# A nanobody against a Solanoideae Myb/SANT-like protein

The starting design is a 116-residue nanobody that meets its target, a Myb/SANT-like domain-containing protein from Solanoideae, with all three CDR loops and some framework. Structures and outcomes here are computed predictions, with no assay behind them.

Target sequence: MDLPGPNVHVFMTEEQQYEFLKLLAKVISKDYEFGSTFQEESWSIVTNQMQRMNPHLSVAHLKAKLRIFTSKYWLFSTLLARRGVQWDRRTNSMTYARPGVWISYSLEYPKGYPFRYEGIQPRLFDAMRDVFEAGVAID

Starting nanobody: EVQLVESGGGLVQAGGSLRLSCAASGSSVSNYVAGWYRQAPGKQRVVVASIFPTGSTKYSNSVKGRFTISRDNAKNTVYLQMNSLKPEDTAVYYCWLQDPDGKQYWGQGTQVTVSS

Predicted starting complex, target first:
Amino acid sequence: MDLPGPNVHVFMTEEQQYEFLKLLAKVISKDYEFGSTFQEESWSIVTNQMQRMNPHLSVAHLKAKLRIFTSKYWLFSTLLARRGVQWDRRTNSMTYARPGVWISYSLEYPKGYPFRYEGIQPRLFDAMRDVFEAGVAID
Amino acid sequence: EVQLVESGGGLVQAGGSLRLSCAASGSSVSNYVAGWYRQAPGKQRVVVASIFPTGSTKYSNSVKGRFTISRDNAKNTVYLQMNSLKPEDTAVYYCWLQDPDGKQYWGQGTQVTVSS
Repeated sequence: MDLPGPNVHVFMTEEQQYEFLKLLAKVISKDYEFGSTFQEESWSIVTNQMQRMNPHLSVAHLKAKLRIFTSKYWLFSTLLARRGVQWDRRTNSMTYARPGVWISYSLEYPKGYPFRYEGIQPRLFDAMRDVFEAGVAID
Repeated sequence: EVQLVESGGGLVQAGGSLRLSCAASGSSVSNYVAGWYRQAPGKQRVVVASIFPTGSTKYSNSVKGRFTISRDNAKNTVYLQMNSLKPEDTAVYYCWLQDPDGKQYWGQGTQVTVSS
């Protein structure tokens, strides 16, 4: 018997993930400056818009998803910054000049293991960059 | 364990310059979002500048055009070049790093005092 209340897991399609990130980036660029903190009023705006695409989404689901995106973005960005790492954005394929390049990264950041062969979907990565490199604190 | 040591603070006349350094140990600074925060007496700690793993930089409006954040990966050091200093820049300046998991590391702080 399922428990009442919000779903423990709410699936977001890739398109919903992309639209969420784009909406965050738009609100940030319009209403926030570097060093400011994303406000609960803006979360309400974002959540209301996202509920038009998926009515089961709550602010708590979106905040949890953003924490996952944050970790994913910085793990992948760190990998891309290493010498000998190539990302083919057309195929979303990862290649390495030598096996040691990947091995060194994966020992330091085991959570980055999913990036061995594929990166973040390129349009998602671009949207993530607009959010996370804005320098606005979002909890 | 990542450790951060700031240096380069001190007393300077208005219009002068200082360069703050943040030497990191325990990991490469190139893996991190790095930044400088400052805290004036009686005020909250606020961000001054950030440099991202991608190499891009951001500045608060109060310091844009006067301060420059940079990173020297060979020396494992983050810098803040502070030019055209004003009395309102007087604060304790903190080096800050954030790893890919979101864990934050702070230095002990270095005092900058700008006299009029």

Numbering runs sequentially along each chain, without an antibody scheme. The binder's V33, F52, P53 and P100 gather around the target's W74. In CDR2, T54 and S56 hydrogen-bond to target E133, while S50, K58 and framework V47 rest against target F34. In CDR1, S27 and N31 hydrogen-bond to target E108, and in CDR3, D101 forms a salt bridge with target K111.

Each round mutates the working design, the best so far. Mutations always refer to the binder.

## CDR2 beside E133

Round 1 assesses S56A+Y59I, which is predicted to fall far below the working design. No reliable pose emerges. Alanine lacks the hydroxyl that S56 offers target E133, a plausible cost, although Y59, which only grazes target F34, changes too.

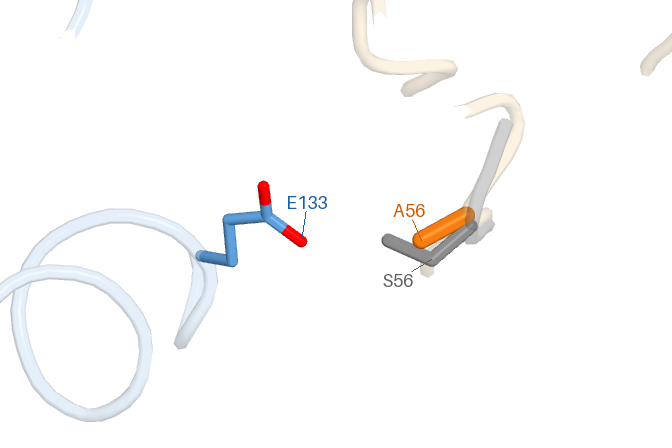
S56A near target E133, overlaid on the earlier pose, with the old side chain gray, the new one orange and target residues blue. Throughout, dashed lines are the polar contacts of just the one model drawn; the text counts only contacts that most of the models share.

With F52Y+S56K in round 2, predicted affinity drops sharply, and the pose is again uncertain. Tyrosine adds a hydroxyl where F52 lay against target W74 and E133. Lysine could in principle pair with E133, but is much longer than serine. Either change could be responsible.

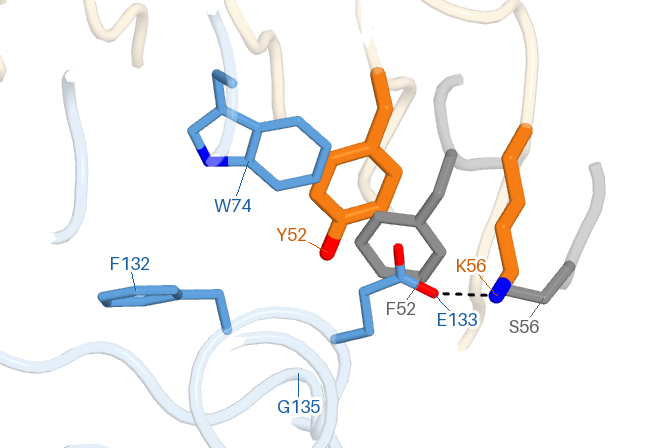
F52Y+S56K with target W74, F132, E133 and G135.

## CDR1 near T78 and E108

One would expect round 3's N31R variant to bind about as tightly as the working design. N31 hydrogen-bonded to target E108, had a backbone hydrogen bond with T78, and touched T78 and Y109. Arginine instead forms a salt bridge with E108 but approaches the target's positive R82, so gains and losses may cancel.

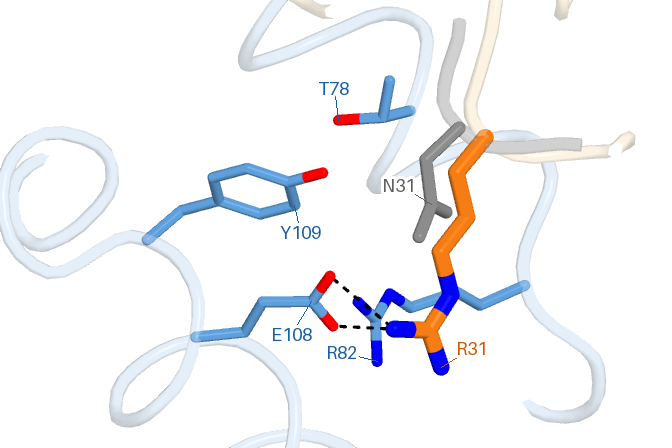
N31R among target T78, R82, E108 and Y109.

Round 4 tests N31D+Y59M, predicted to underperform the working design. The model cannot place it confidently. Aspartate puts a negative charge where N31 bonded to the target's acidic E108, so repulsion is plausible, but the methionine's effect cannot be separated out.

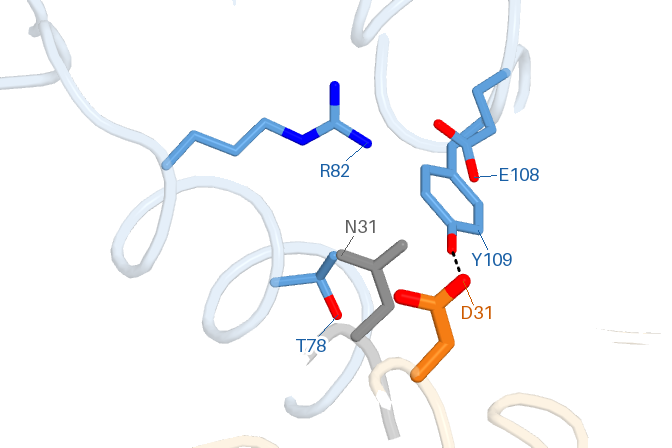
N31D among target T78, R82, E108 and Y109.

## Position 54 and E133

For T54S in round 5, predicted affinity improves greatly, and this becomes the working design. Both residues hydrogen-bond to target E133, so the contacts do not explain the gain. Shedding threonine's methyl group may let the hydroxyl settle more comfortably.

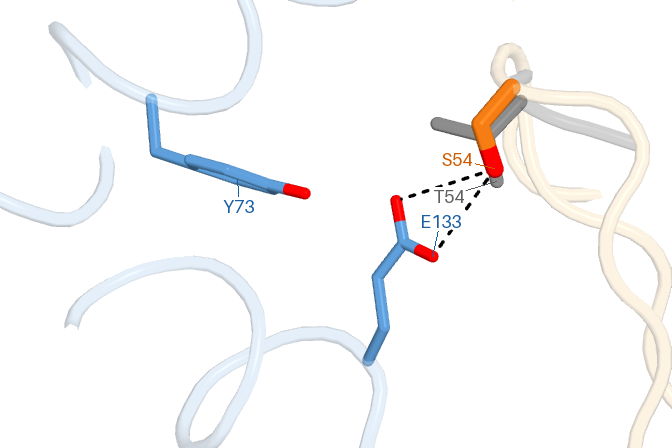
T54S with target Y73 and E133.

## Around W74, Y109 and R82

Round 6's V33I+D101E variant is expected to bind more tightly, and both mutations carry forward. Isoleucine keeps valine's contact with target W74 and adds a little hydrophobic bulk. D101 by now only brushes target K111, whereas the longer glutamate lies against Y109. Meanwhile, binder N31 loses its contacts with E108 and Y109. Neither mutation can take sole credit.

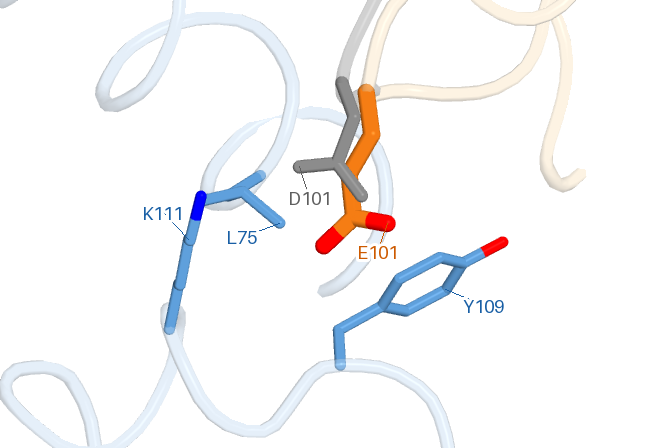
D101E with target L75, Y109 and K111.

Round 7 assesses N31R+Y59L, which is predicted to outperform the working design and so replaces it. R31 retains the backbone hydrogen bond with target T78 and lies against R82 despite their like charges. Leucine, like tyrosine, hardly reaches target F34, but neighboring binder K58 gains contact with A134. N31R alone was neutral earlier, so the benefit could come from leucine, the changed background or the combination.

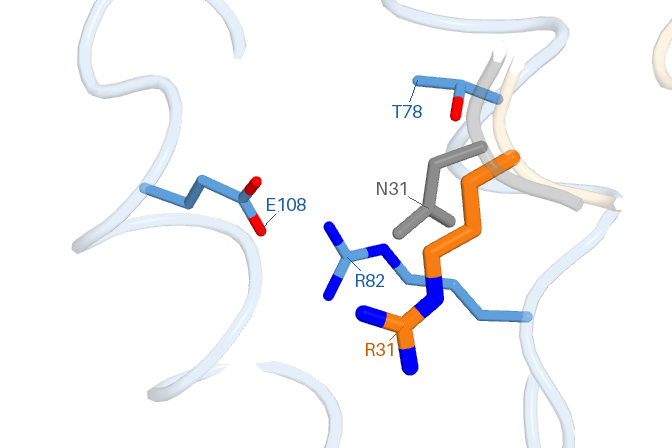
N31R with target T78, R82 and E108.

With P53W+S54N in round 8, computed affinity falls steeply and no dependable pose remains. Tryptophan replaces a compact proline against target W74, while asparagine replaces the hydroxyl bonded to E133. Crowding at either site is possible.

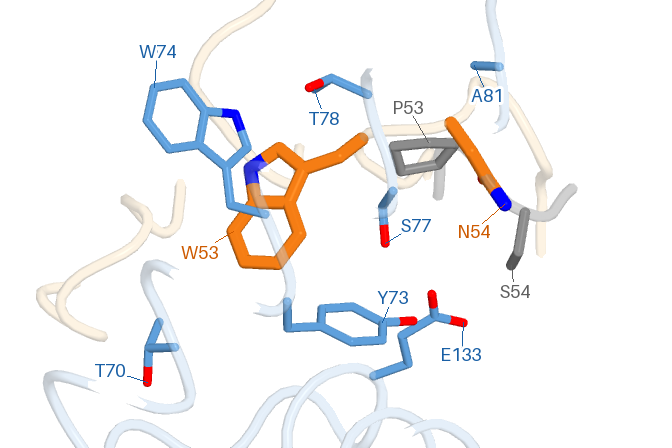
P53W+S54N with target residues including W74, S77, T78 and E133.

One would expect round 9's P53Y+P100Y variant to bind more weakly. Y53 reaches beyond target W74 to S77 and T78, while Y100 keeps proline's contacts with W74, L75 and Y109 but loses T78. Binder R31 swings from R82 into a salt bridge with E108, and the S54 bond to E133 and K58 contact with A134 disappear. The larger rings seem to shift the binder at CDR2's expense.

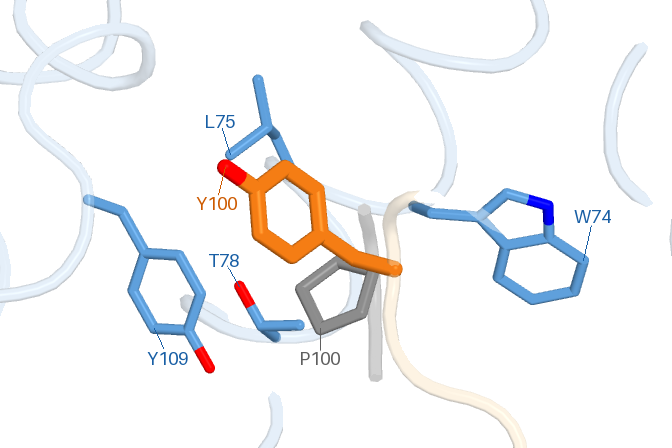
P100Y with target W74, L75, T78 and Y109.

Round 10 tests I33M+S54D, predicted to perform far worse, with no trustworthy pose. Methionine puts a more flexible chain against target W74. Aspartate replaces a hydrogen-bond donor with a negative charge beside E133, a likely liability, though not tested alone.

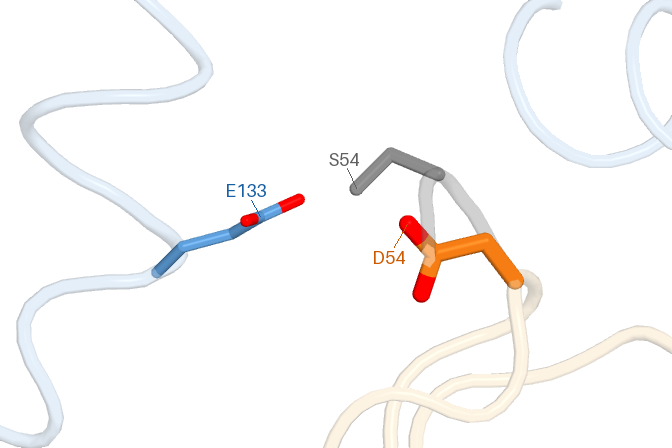
S54D beside target E133.

For P100V in round 11, predicted affinity is greatly diminished and the pose is unresolved. P100 touched target W74, L75, T78 and Y109. Valine is similarly small and nonpolar, which suggests that proline's ring shape, or its restraint of the CDR3 backbone, matters.

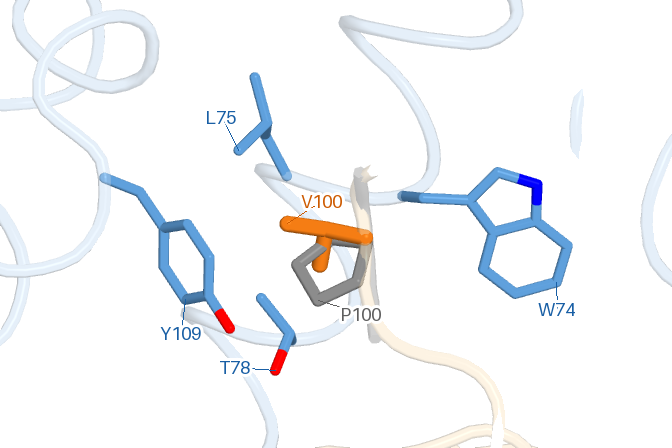
P100V overlaid on the earlier pose, with target W74, L75, T78 and Y109.

## CDR2 between E133 and F34

Round 12's S56L variant is expected to bind far more weakly, and it has no convincing pose. Leucine is bulkier than serine and cannot hydrogen-bond to target E133 through its side chain. This single mutation isolates position 56 and fits the earlier alanine and lysine results: a small hydroxyl appears to suit the site.

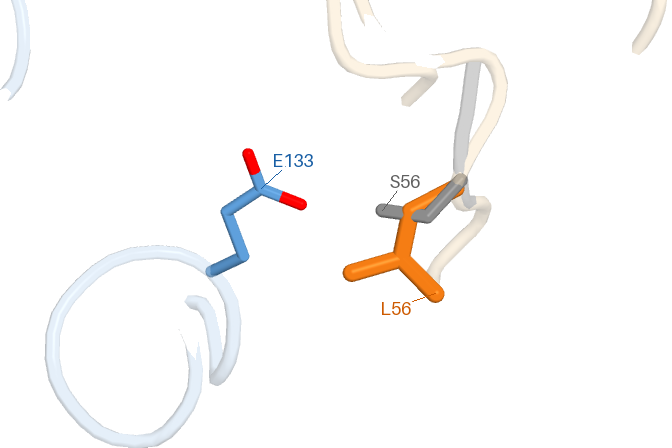
S56L overlaid on the earlier pose, beside target E133.

Round 13 assesses S56L+K58R, predicted to lag far behind the working design. L56 touches target E133 without serine's hydrogen bond. R58 keeps the F34 contact, loses A134 and hydrogen-bonds to the E133 backbone, while binder R31 gains a salt bridge with E108. These new bonds apparently cannot make up for replacing S56.

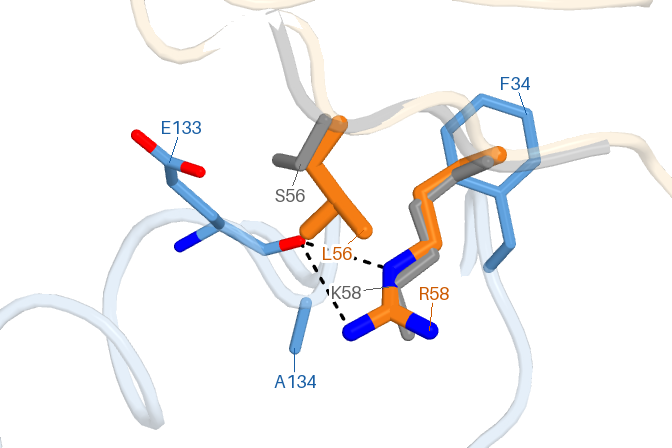
S56L+K58R with target F34, E133 and A134.

With S54D+E101N in round 14, modelled affinity drops heavily and the placement is uncertain. Aspartate again brings a like charge toward target E133, while asparagine shortens and neutralizes the side chain against Y109. Both S54D variants fare badly, consistent with repulsion without proving it.

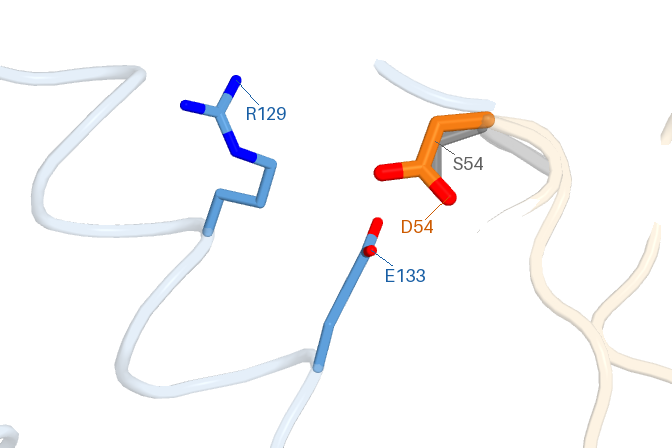
S54D overlaid on the earlier pose, with target R129 and E133.

One would expect round 15's S56R+K58S variant to bind much more weakly. It yields no reliable pose. Arginine complements target E133 in charge but may be too long for serine's place, and serine at 58 removes most of the chain that lay against F34 and A134.

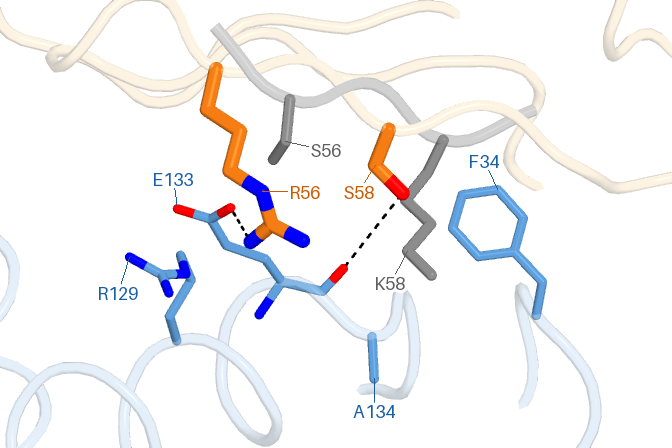
S56R+K58S with target F34, R129, E133 and A134.

## CDR3 beside Y109 and K111

Round 16 tests E101F, predicted to underperform the working design by a wide margin. Phenylalanine touches target K111 as well as Y109, and binder R31 gains a salt bridge with E108, so the contacts alone do not explain the loss. An acidic residue may simply suit the neighborhood of positive K111 better.

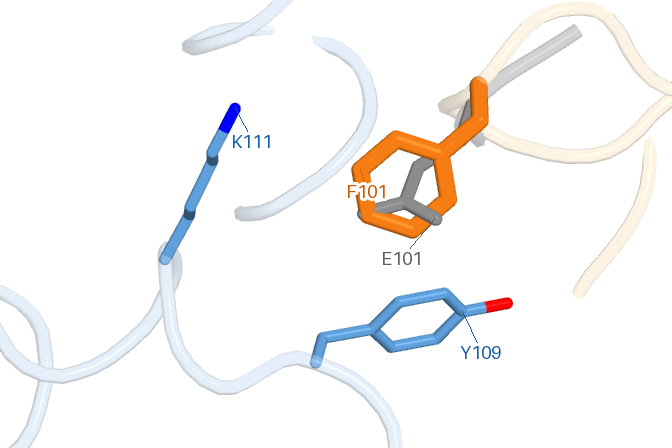
E101F with target Y109 and K111.

## The whole interface

The best design comes from round 7 and carries N31R+V33I+T54S+Y59L+D101E. It is predicted to bind far better than the start, with a confidently modelled interface.

Final nanobody: EVQLVESGGGLVQAGGSLRLSCAASGSSVSRYIAGWYRQAPGKQRVVVASIFPSGSTKLSNSVKGRFTISRDNAKNTVYLQMNSLKPEDTAVYYCWLQDPEGKQYWGQGTQVTVSS

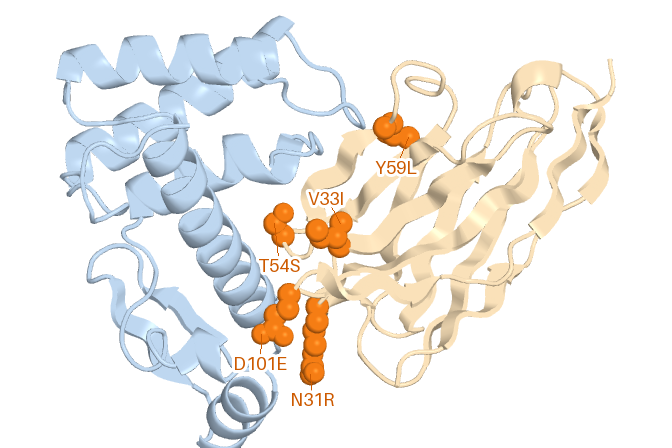
The final complex, with the target pale blue, the binder pale orange and side chains that differ from the start as orange spheres.

## What this target wants

The predictions favor a close nonpolar fit around the target's helical W74, supplied by binder I33, F52, P53 and P100, with P100 also reaching L75, T78 and Y109. At target E133, they favor small hydroxyls, with serine at both binder positions 54 and 56. Binder V47, S50 and K58 cover target F34, and framework N61 hydrogen-bonds to target E33. At the edges, glutamate suits binder position 101, and position 31 accepts asparagine or arginine beside target T78.

The predictions argue against replacing S56 or P100, or putting phenylalanine at 101. Less certainly, since these come from paired mutations, they discourage large rings at 53 and aspartate at 31 or 54. Extra contacts and salt bridges do not reliably improve predicted binding, so preserving the fit at W74 and E133 comes first.